# Nanobody variants against a plant methionine sulfoxide reductase

The target was peptide-methionine (R)-S-oxide reductase from Viridiplantae.

Target sequence: MAKLNTHTPESEWQKVLSKEEYYVLRQKGTERPGTGKFNKHSEPGTYNCKGCGTALYTSEMKFDSGCGWPAFWDEIPGAIDRHPCPGKKHVEITCKNCGGHLGHVFSKRQLHGAPQPKERHCVNSVSLDFVPKE

Starting nanobody, numbered sequentially rather than by an antibody scheme: QVQLVESGGGLVQAGGSLRLSCAASGRTSRIALMAWFRRAPGKEREFVAAIARHTGRTYYTDSVKGRFTISRDHAKNTVSLQMNSLRPEDTAVYYCAAGRVSGSLEFEIDSWGQGTRVTVSA

Co-folded model of the target and the binder:
């Protein structure tokens, strides 16, 4: 597999990605809600960056948020970059290895008491490839 | 669904130790949290300890901190509760529980074991 990363020219990305994949991963597009193939997907394995193949999420991190996109409550450590924008509640997330746009993360206010998840990653299915366990 | 089976309960003197185990089987892929609750005679069921399945982050109620340790064996879908320095007030039926992350981003307990009895004598 070719080593795709942040130094890969855009012309090479255009050769290996479909038009929709390029729009989402490289031009920061968002797939239509409810249309992604991983929206309701529930199978053991990992969700990898479609662009470069880096593992981003495990299936145990996936949950049904009802938001219309695949949702994850955690990430594989070191896999995700965050790009906050002043004045905005949501934060863009990208694959750390190649810079491909994944979607956005939203933080939940932590309530006193019982354990609770801290974040919801809403990720475009087009940005992901799934590798089954076993 | 998810089936939870506890073991390790029994009678122990104050100051002693017990180790509880809980094995999960069935549709375990959605388990995000495994936990122990307890119900003392005449009281409501209360939270004791939890571990986030994937991260290993642990949570404890204040009365057990420093005495109880929750741990996991990811490969075997089991969770254990090491209970040290036991006191008579730790006497209860201990329940294993499993939870998922709900659409509102909360851990929700949706599976319970049948319980194992722990009695701590003075």
């Amino acid at each position: 597999m070719a080593k795709l990363n942040t130094h890969t020219p855009e012309s090479e990305w255009q050769k290996v990605l479909s038009k929709e994949e390029y729009y989402v991963l490289r031009q920061k597009g968002t797939e239509r809600p409810g249309t992604g193939k991983f929206n309701k997907h529930s199978e053991p394995g990992t969700y990898n960056c479609k662009g470069c193949g880096t593992a981003l999420y495990t299936s145990e991190m996936k949950f049904d948020s009802g938001c219309g996109w695949p949702a994850f409550w955690d990430e594989i450590p070191g896999a995700i970059d965050r790009h906050p924008c002043p004045g905005k509640k949501h934060v863009e997330i990208t694959c750390k290895n190649c810079g491909g746009h994944l979607g956005h993360v939203f933080s939940k206010r932590q309530l006193h008491g019982a354990p609770q998840p801290k974040e919801r990653h809403c990720v475009n299915s087009v940005s992901l490839d799934f590798v089954p366990k076993e | 669904q998810v089936q939870l089976v506890e073991s390790g309960g029994g009678l122990v003197q104050a100051g002693g130790s017990l180790r509880l185990s809980c094995a999960a089987s069935g549709r375990t892929s959605r388990i995000a949290l495994m936990a122990w609750f307890r119900r003392a005679p005449g009281k409501e069921r209360e939270f004791v300890a939890a571990i986030a399945r994937h991260t290993g982050r642990t949570y404890y109620t204040d009365s057990v901190k420093g005495r109880f340790t929750i741990s996991r064996d990811h490969a075997k879908n089991t969770v254990s509760l090491q209970m040290n320095s036991l006191r008579p007030e730790d006497t209860a039926v201990y329940y294993c529980a499993a939870g998922r992350v709900s659409g509102s981003l909360e851990f929700e307990i949706d599976s319970w074991g049948q319980g194992t009895r722990v009695t701590v004598s003075a």

All structures and binding outcomes here were computed, not measured.

## CDR2 and CDR3 around the target's W73 and P117

The first variant combined H54->T in CDR2 with L105->W in CDR3, and predicted binding improved. T54 traded histidine's hydrogen bond to target T58 for one to D74, staying against M61 and adding W73. W105 kept leucine's contacts with target F63, K108, P117, E119 and R120, while also reaching F106 and S107 and hydrogen bonding to the E119 backbone. Binder Y59 gained a hydrogen bond to the target's Q116 backbone. Either substitution could have been responsible, and both entered the baseline, the best design so far.

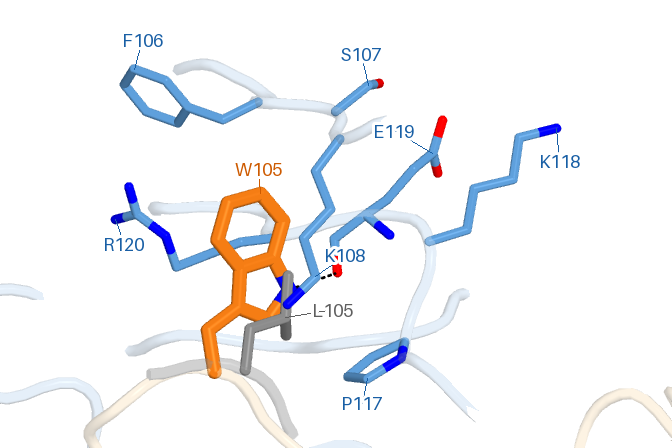
L105->W, with the old side chain gray, the new one orange, and target residues including F106, K108 and E119 blue. Throughout, dashed lines are the polar contacts of just the one model drawn; only those that persist from model to model count as bonds in the text.

T55->H with W105->I ranked lower than this baseline. Histidine lay against target D74 much as threonine had, but isoleucine lost target F106, S107 and E119. The likelier cost was giving up the broad indole and its hydrogen bond donor.

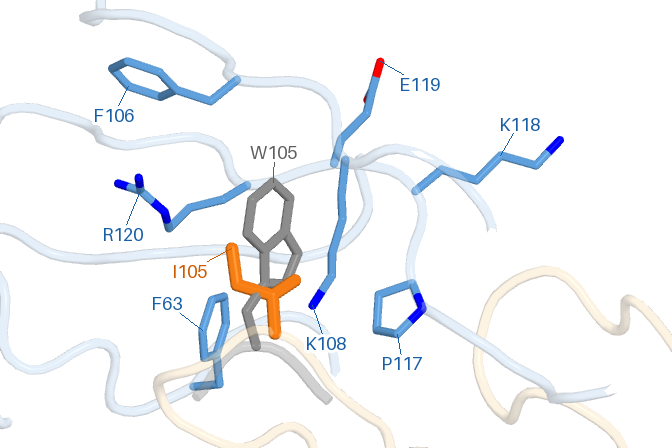
W105->I among target F63, F106, K108 and E119.

Together, T54->Y, R100->S and W105->F reduced predicted binding. Y54 lacked the hydrogen bond to target D74, and neither side chain at CDR3 position 100 made lasting contact. F105 picked up target W73 and K118 but lost F106, S107 and the E119 hydrogen bond, while binder F107 came off W73. An aromatic ring alone did not reproduce tryptophan's contacts.

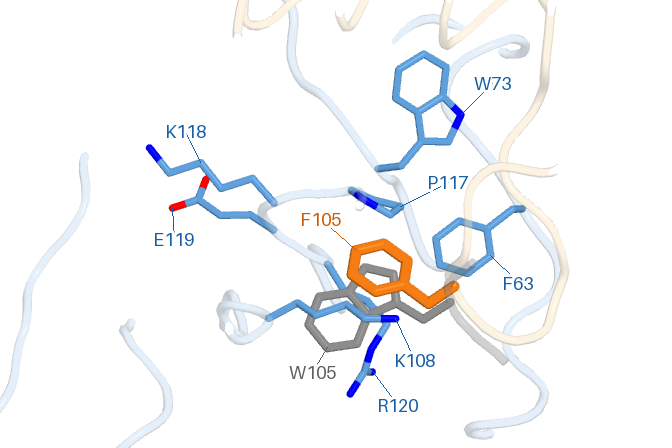
W105->F beside target F63, W73, K108 and K118.

Next came T54->H and V101->L, which ranked far lower. No reliable binding geometry emerged, so there were no new contacts to read. In the baseline, V101 of CDR3 nestled against target F63, W73 and P117. Leucine may have been too long there, although restoring histidine at 54 could also have hurt.

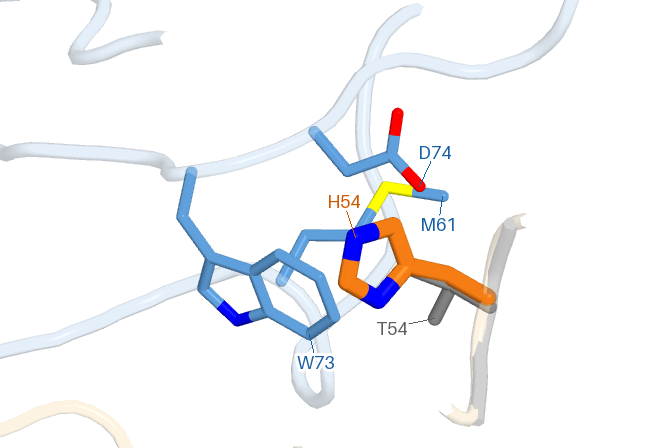
T54->H laid onto the earlier design's pose, with target M61, W73 and D74.

## CDR1 and the contacts around the target's P115

Pairing S29->N in CDR1 with Y59->K in CDR2 reduced predicted binding, and the nanobody's placement was uncertain. S29 had only grazed target E60, whereas Y59 had rested on P115 and bonded to the Q116 backbone. Aromatic rings pack well against proline, so exchanging one for a flexible, charged chain was the more plausible problem.

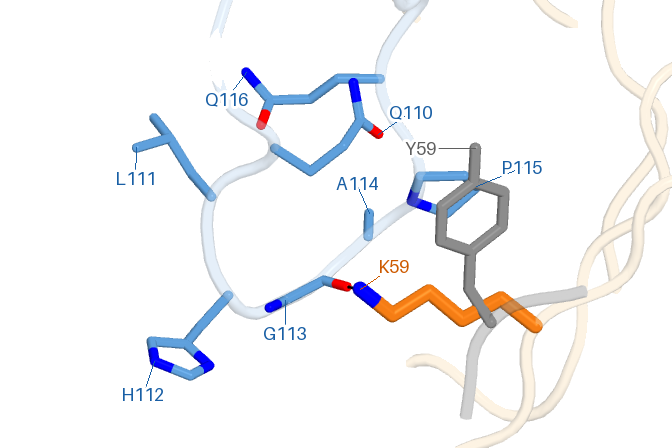
Y59->K near target A114, P115 and Q116.

With S29->F, T55->S and G103->E, predicted binding improved. F29 spread across the target loop of S42, E43 and P44, a surface serine had not reached. In CDR3, E103 leaned on target D64 where glycine had only skimmed D64 and S65, while S55 loosened its contact with target D74. The added packing may have outweighed bringing like charges together at D64, but no substitution was tested alone. This variant became the baseline.

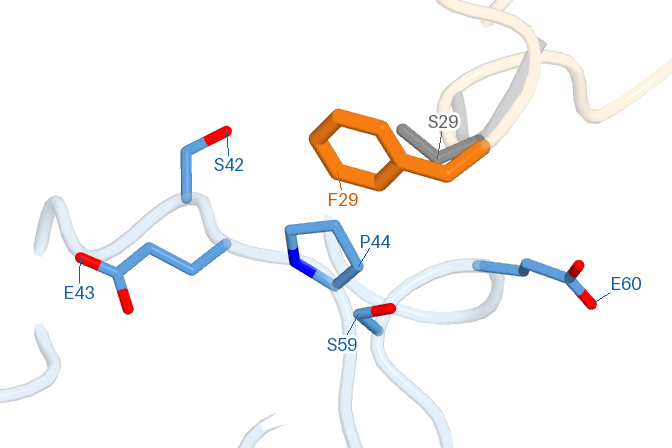
S29->F with target S42, E43, P44 and E60.

The variant carrying R30->Y, Y59->F and F107->Q ranked far lower and could not be placed with confidence. Binder R30 had hydrogen bonded to target S42, and Y59 to the Q116 backbone. F107 in CDR3 had covered target W73, P115, Q116 and P117, a largely nonpolar patch that glutamine would probably fill poorly. The blame could not be divided.

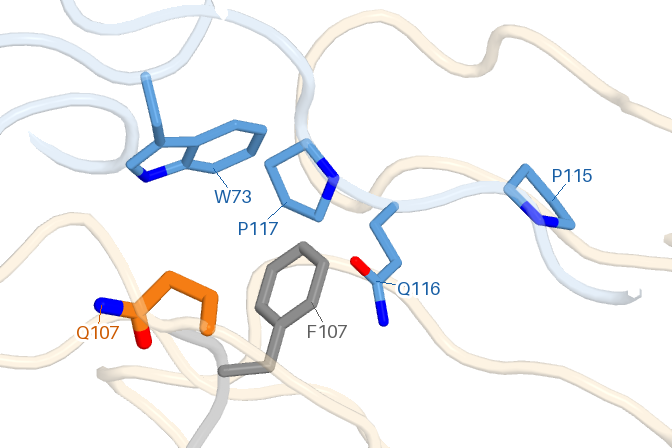
F107->Q beside target W73, P115, Q116 and P117.

## CDR2 beside the target's M61 and D74

Restoring starting residues through T54->H and E103->G reduced predicted binding. H54 still met target M61 and W73 but made no hydrogen bond to D74, and G103 only brushed target D64 and S65. At least one of T54 and E103 therefore appeared to be contributing.

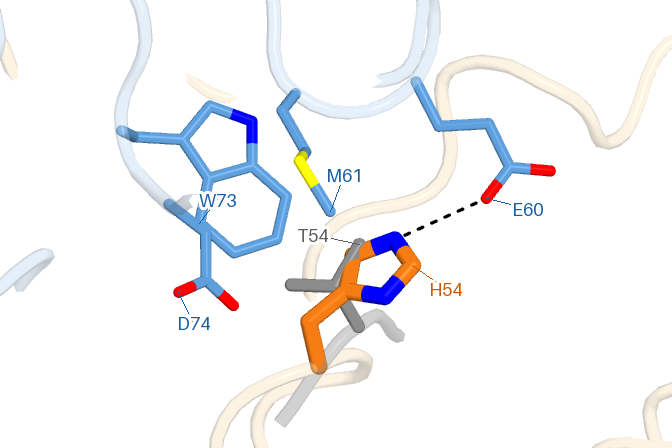
T54->H among target E60, M61, W73 and D74.

T54->A with Y59->F left predicted binding essentially unchanged, and the baseline was kept. A54 stayed against target M61 and W73, and F59 against A114 and P115. The hydrogen bonds to target D74 and Q116 went with the hydroxyls, which suggested they were dispensable, although a new bond from binder R57 to target Q110 may have compensated. Y59->F now also looked less likely to explain the earlier drop alongside R30->Y and F107->Q.

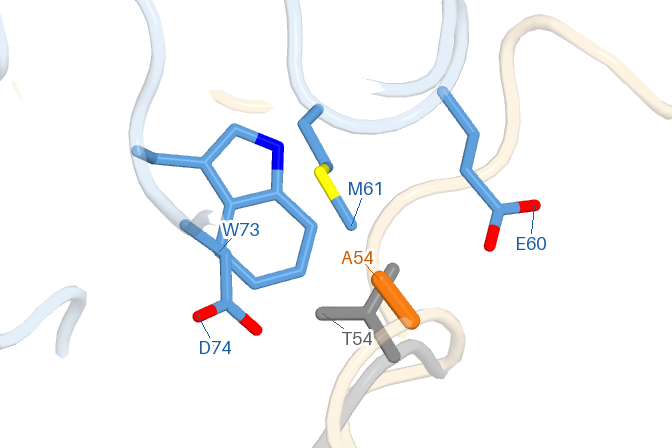
T54->A with target E60, M61, W73 and D74.

The combination of T54->I and E108->K ranked lower. The nanobody shifted, with I54 touching target T58 and M61 and leaving W73 and D74. Binder S55 gained a hydrogen bond to target D74 and contact with P77, and binder R57 formed a salt bridge to D74. In CDR1, however, F29 lost target E43 and P44, and R30 lost its bond to S42. Since CDR3 position 108 made no stable contact either way, extra bulk at 54 seemed the likelier cause.

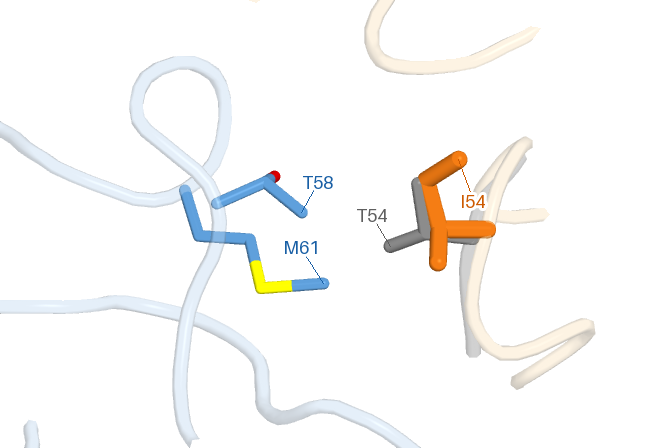
T54->I near target T58 and M61, with the old binder laid onto the new pose.

## Aromatic and charged contacts across the loops

Predicted binding was greatly reduced by F29->Y, A32->K and Y59->T, and no dependable pose remained. A32 in CDR1 had sat against target W73, where a long, charged lysine might not fit. Threonine also removed the ring that had covered target A114 and P115, while tyrosine added a hydroxyl to the ring that had faced target S42 to P44. Any of these could have contributed.

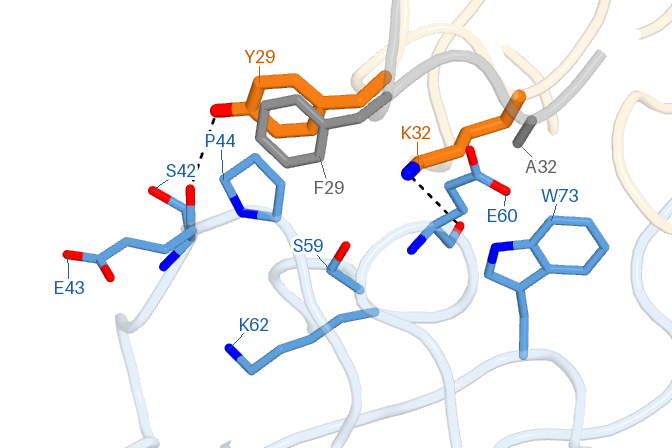
F29->Y and A32->K with target S42, E43, P44 and W73.

R57->H with E106->I ranked far lower. H57 in CDR2 found target K118, where arginine had lacked a steady partner, but I106 in CDR3 gave up the salt bridge to target K108 and scarcely reached P117. Binder Y59 and D62 gained contacts with target K118 and H112, respectively, while CDR1 lost much of its hold on S42 to P44. The new packing apparently could not make up for these losses.

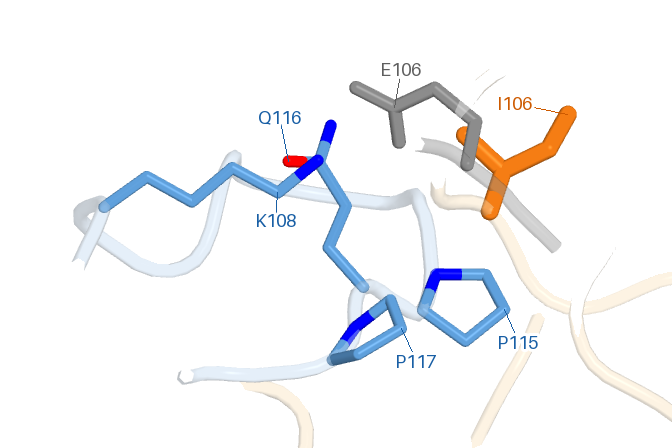
E106->I near target K108 and P117.

Introducing V101->M and W105->D into CDR3 sharply reduced predicted binding and left the binding geometry unresolved. Both original side chains had lain against target F63 and P117. A short, charged aspartate would be a poor replacement for the indole there, and methionine may have crowded valine's site.

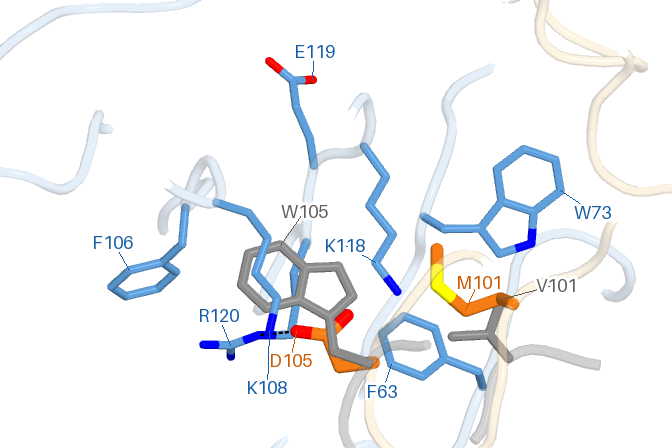
W105->D and V101->M among target F63, W73, F106 and K108.

A variant with R30->N and F107->Y ranked far lower. The shorter N30 lost the hydrogen bond to target S42, and neighbouring binder F29 slipped off target E43. Y107 held target P115 to P117 but no longer met W73. Either arginine's reach or an unsubstituted ring at 107 seemed to matter, and possibly both.

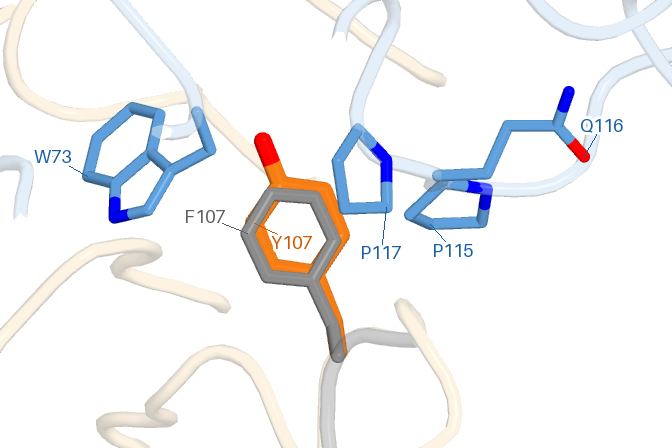
F107->Y with target W73, P115, Q116 and P117.

For F29->M with W105->D, predicted binding was greatly reduced, with no trustworthy pose. Methionine removed the ring facing target S42 to P44, and aspartate the indole spanning F106 to K108 and E119. Both variants containing W105->D fared this way, which implicated it without isolating it.

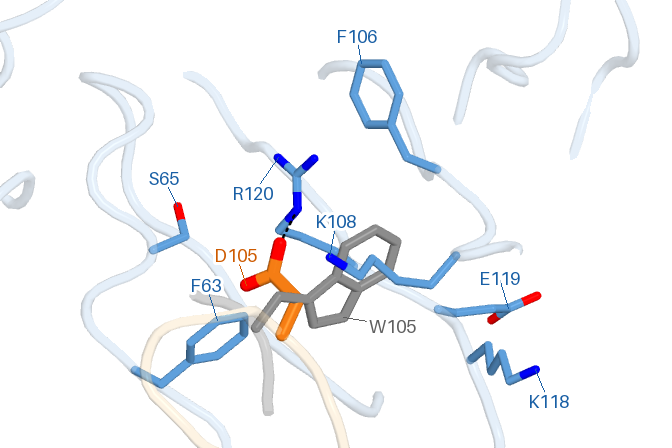
W105->D beside target F63, F106, K108 and E119.

## The CDR2 edge at the target's D74

S55->N with E108->K improved predicted binding and became the baseline. N55 settled against target D74, which serine had hardly reached, while K108, like the glutamate before it, had no persistent partner. The contacts pointed to asparagine, but a longer-range effect of the charge reversal could not be excluded.

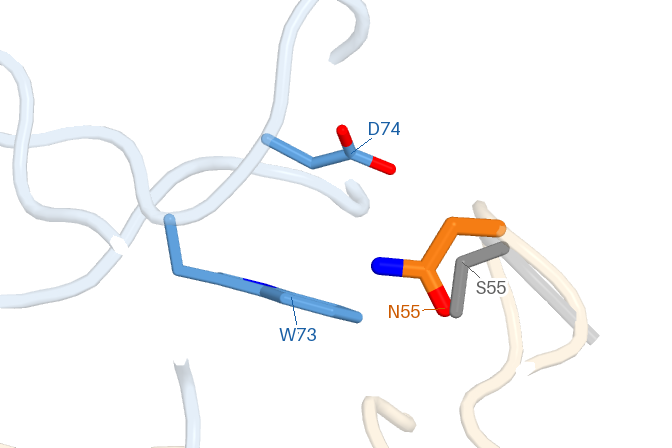
S55->N near target W73 and D74.

## The whole interface

That variant was the overall best, carrying S29->F, H54->T, T55->N, G103->E, L105->W and E108->K. It ranked far higher than the starting nanobody, with moderate confidence in its predicted interface.

Final nanobody: QVQLVESGGGLVQAGGSLRLSCAASGRTFRIALMAWFRRAPGKEREFVAAIARTNGRTYYTDSVKGRFTISRDHAKNTVSLQMNSLRPEDTAVYYCAAGRVSESWEFKIDSWGQGTRVTVSA

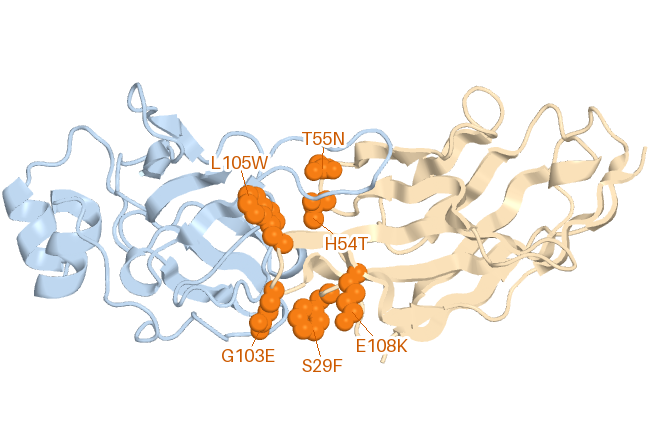
The final complex, with the target pale blue, the binder pale orange and side chains that differ from the start as orange spheres.

The predictions favored a hydrophobic CDR3 core: tryptophan at 105 reaching target F106 to K108 and E119, compact V101 against F63 and W73, and F107 over W73 and P115 to P117. Beside this core, they favored an acidic residue at 106 to pair with target K108.

In CDR2, they favored a small residue at 54, threonine or alanine, against target M61 and W73, a ring at 59 on target P115, and possibly asparagine at 55 beside D74. In CDR1, they favored F29 on the target's S42 to P44 loop and R30, which in the final model bonded to S42 and formed a salt bridge with D64.

Lower ranks accompanied bulk at binder positions 32, 54 or 101, smaller residues at 105, loss of the ring at 59, and replacement of F29, R30, E106 or F107. These are the changes the predictions argued against, though each was tested only alongside other substitutions.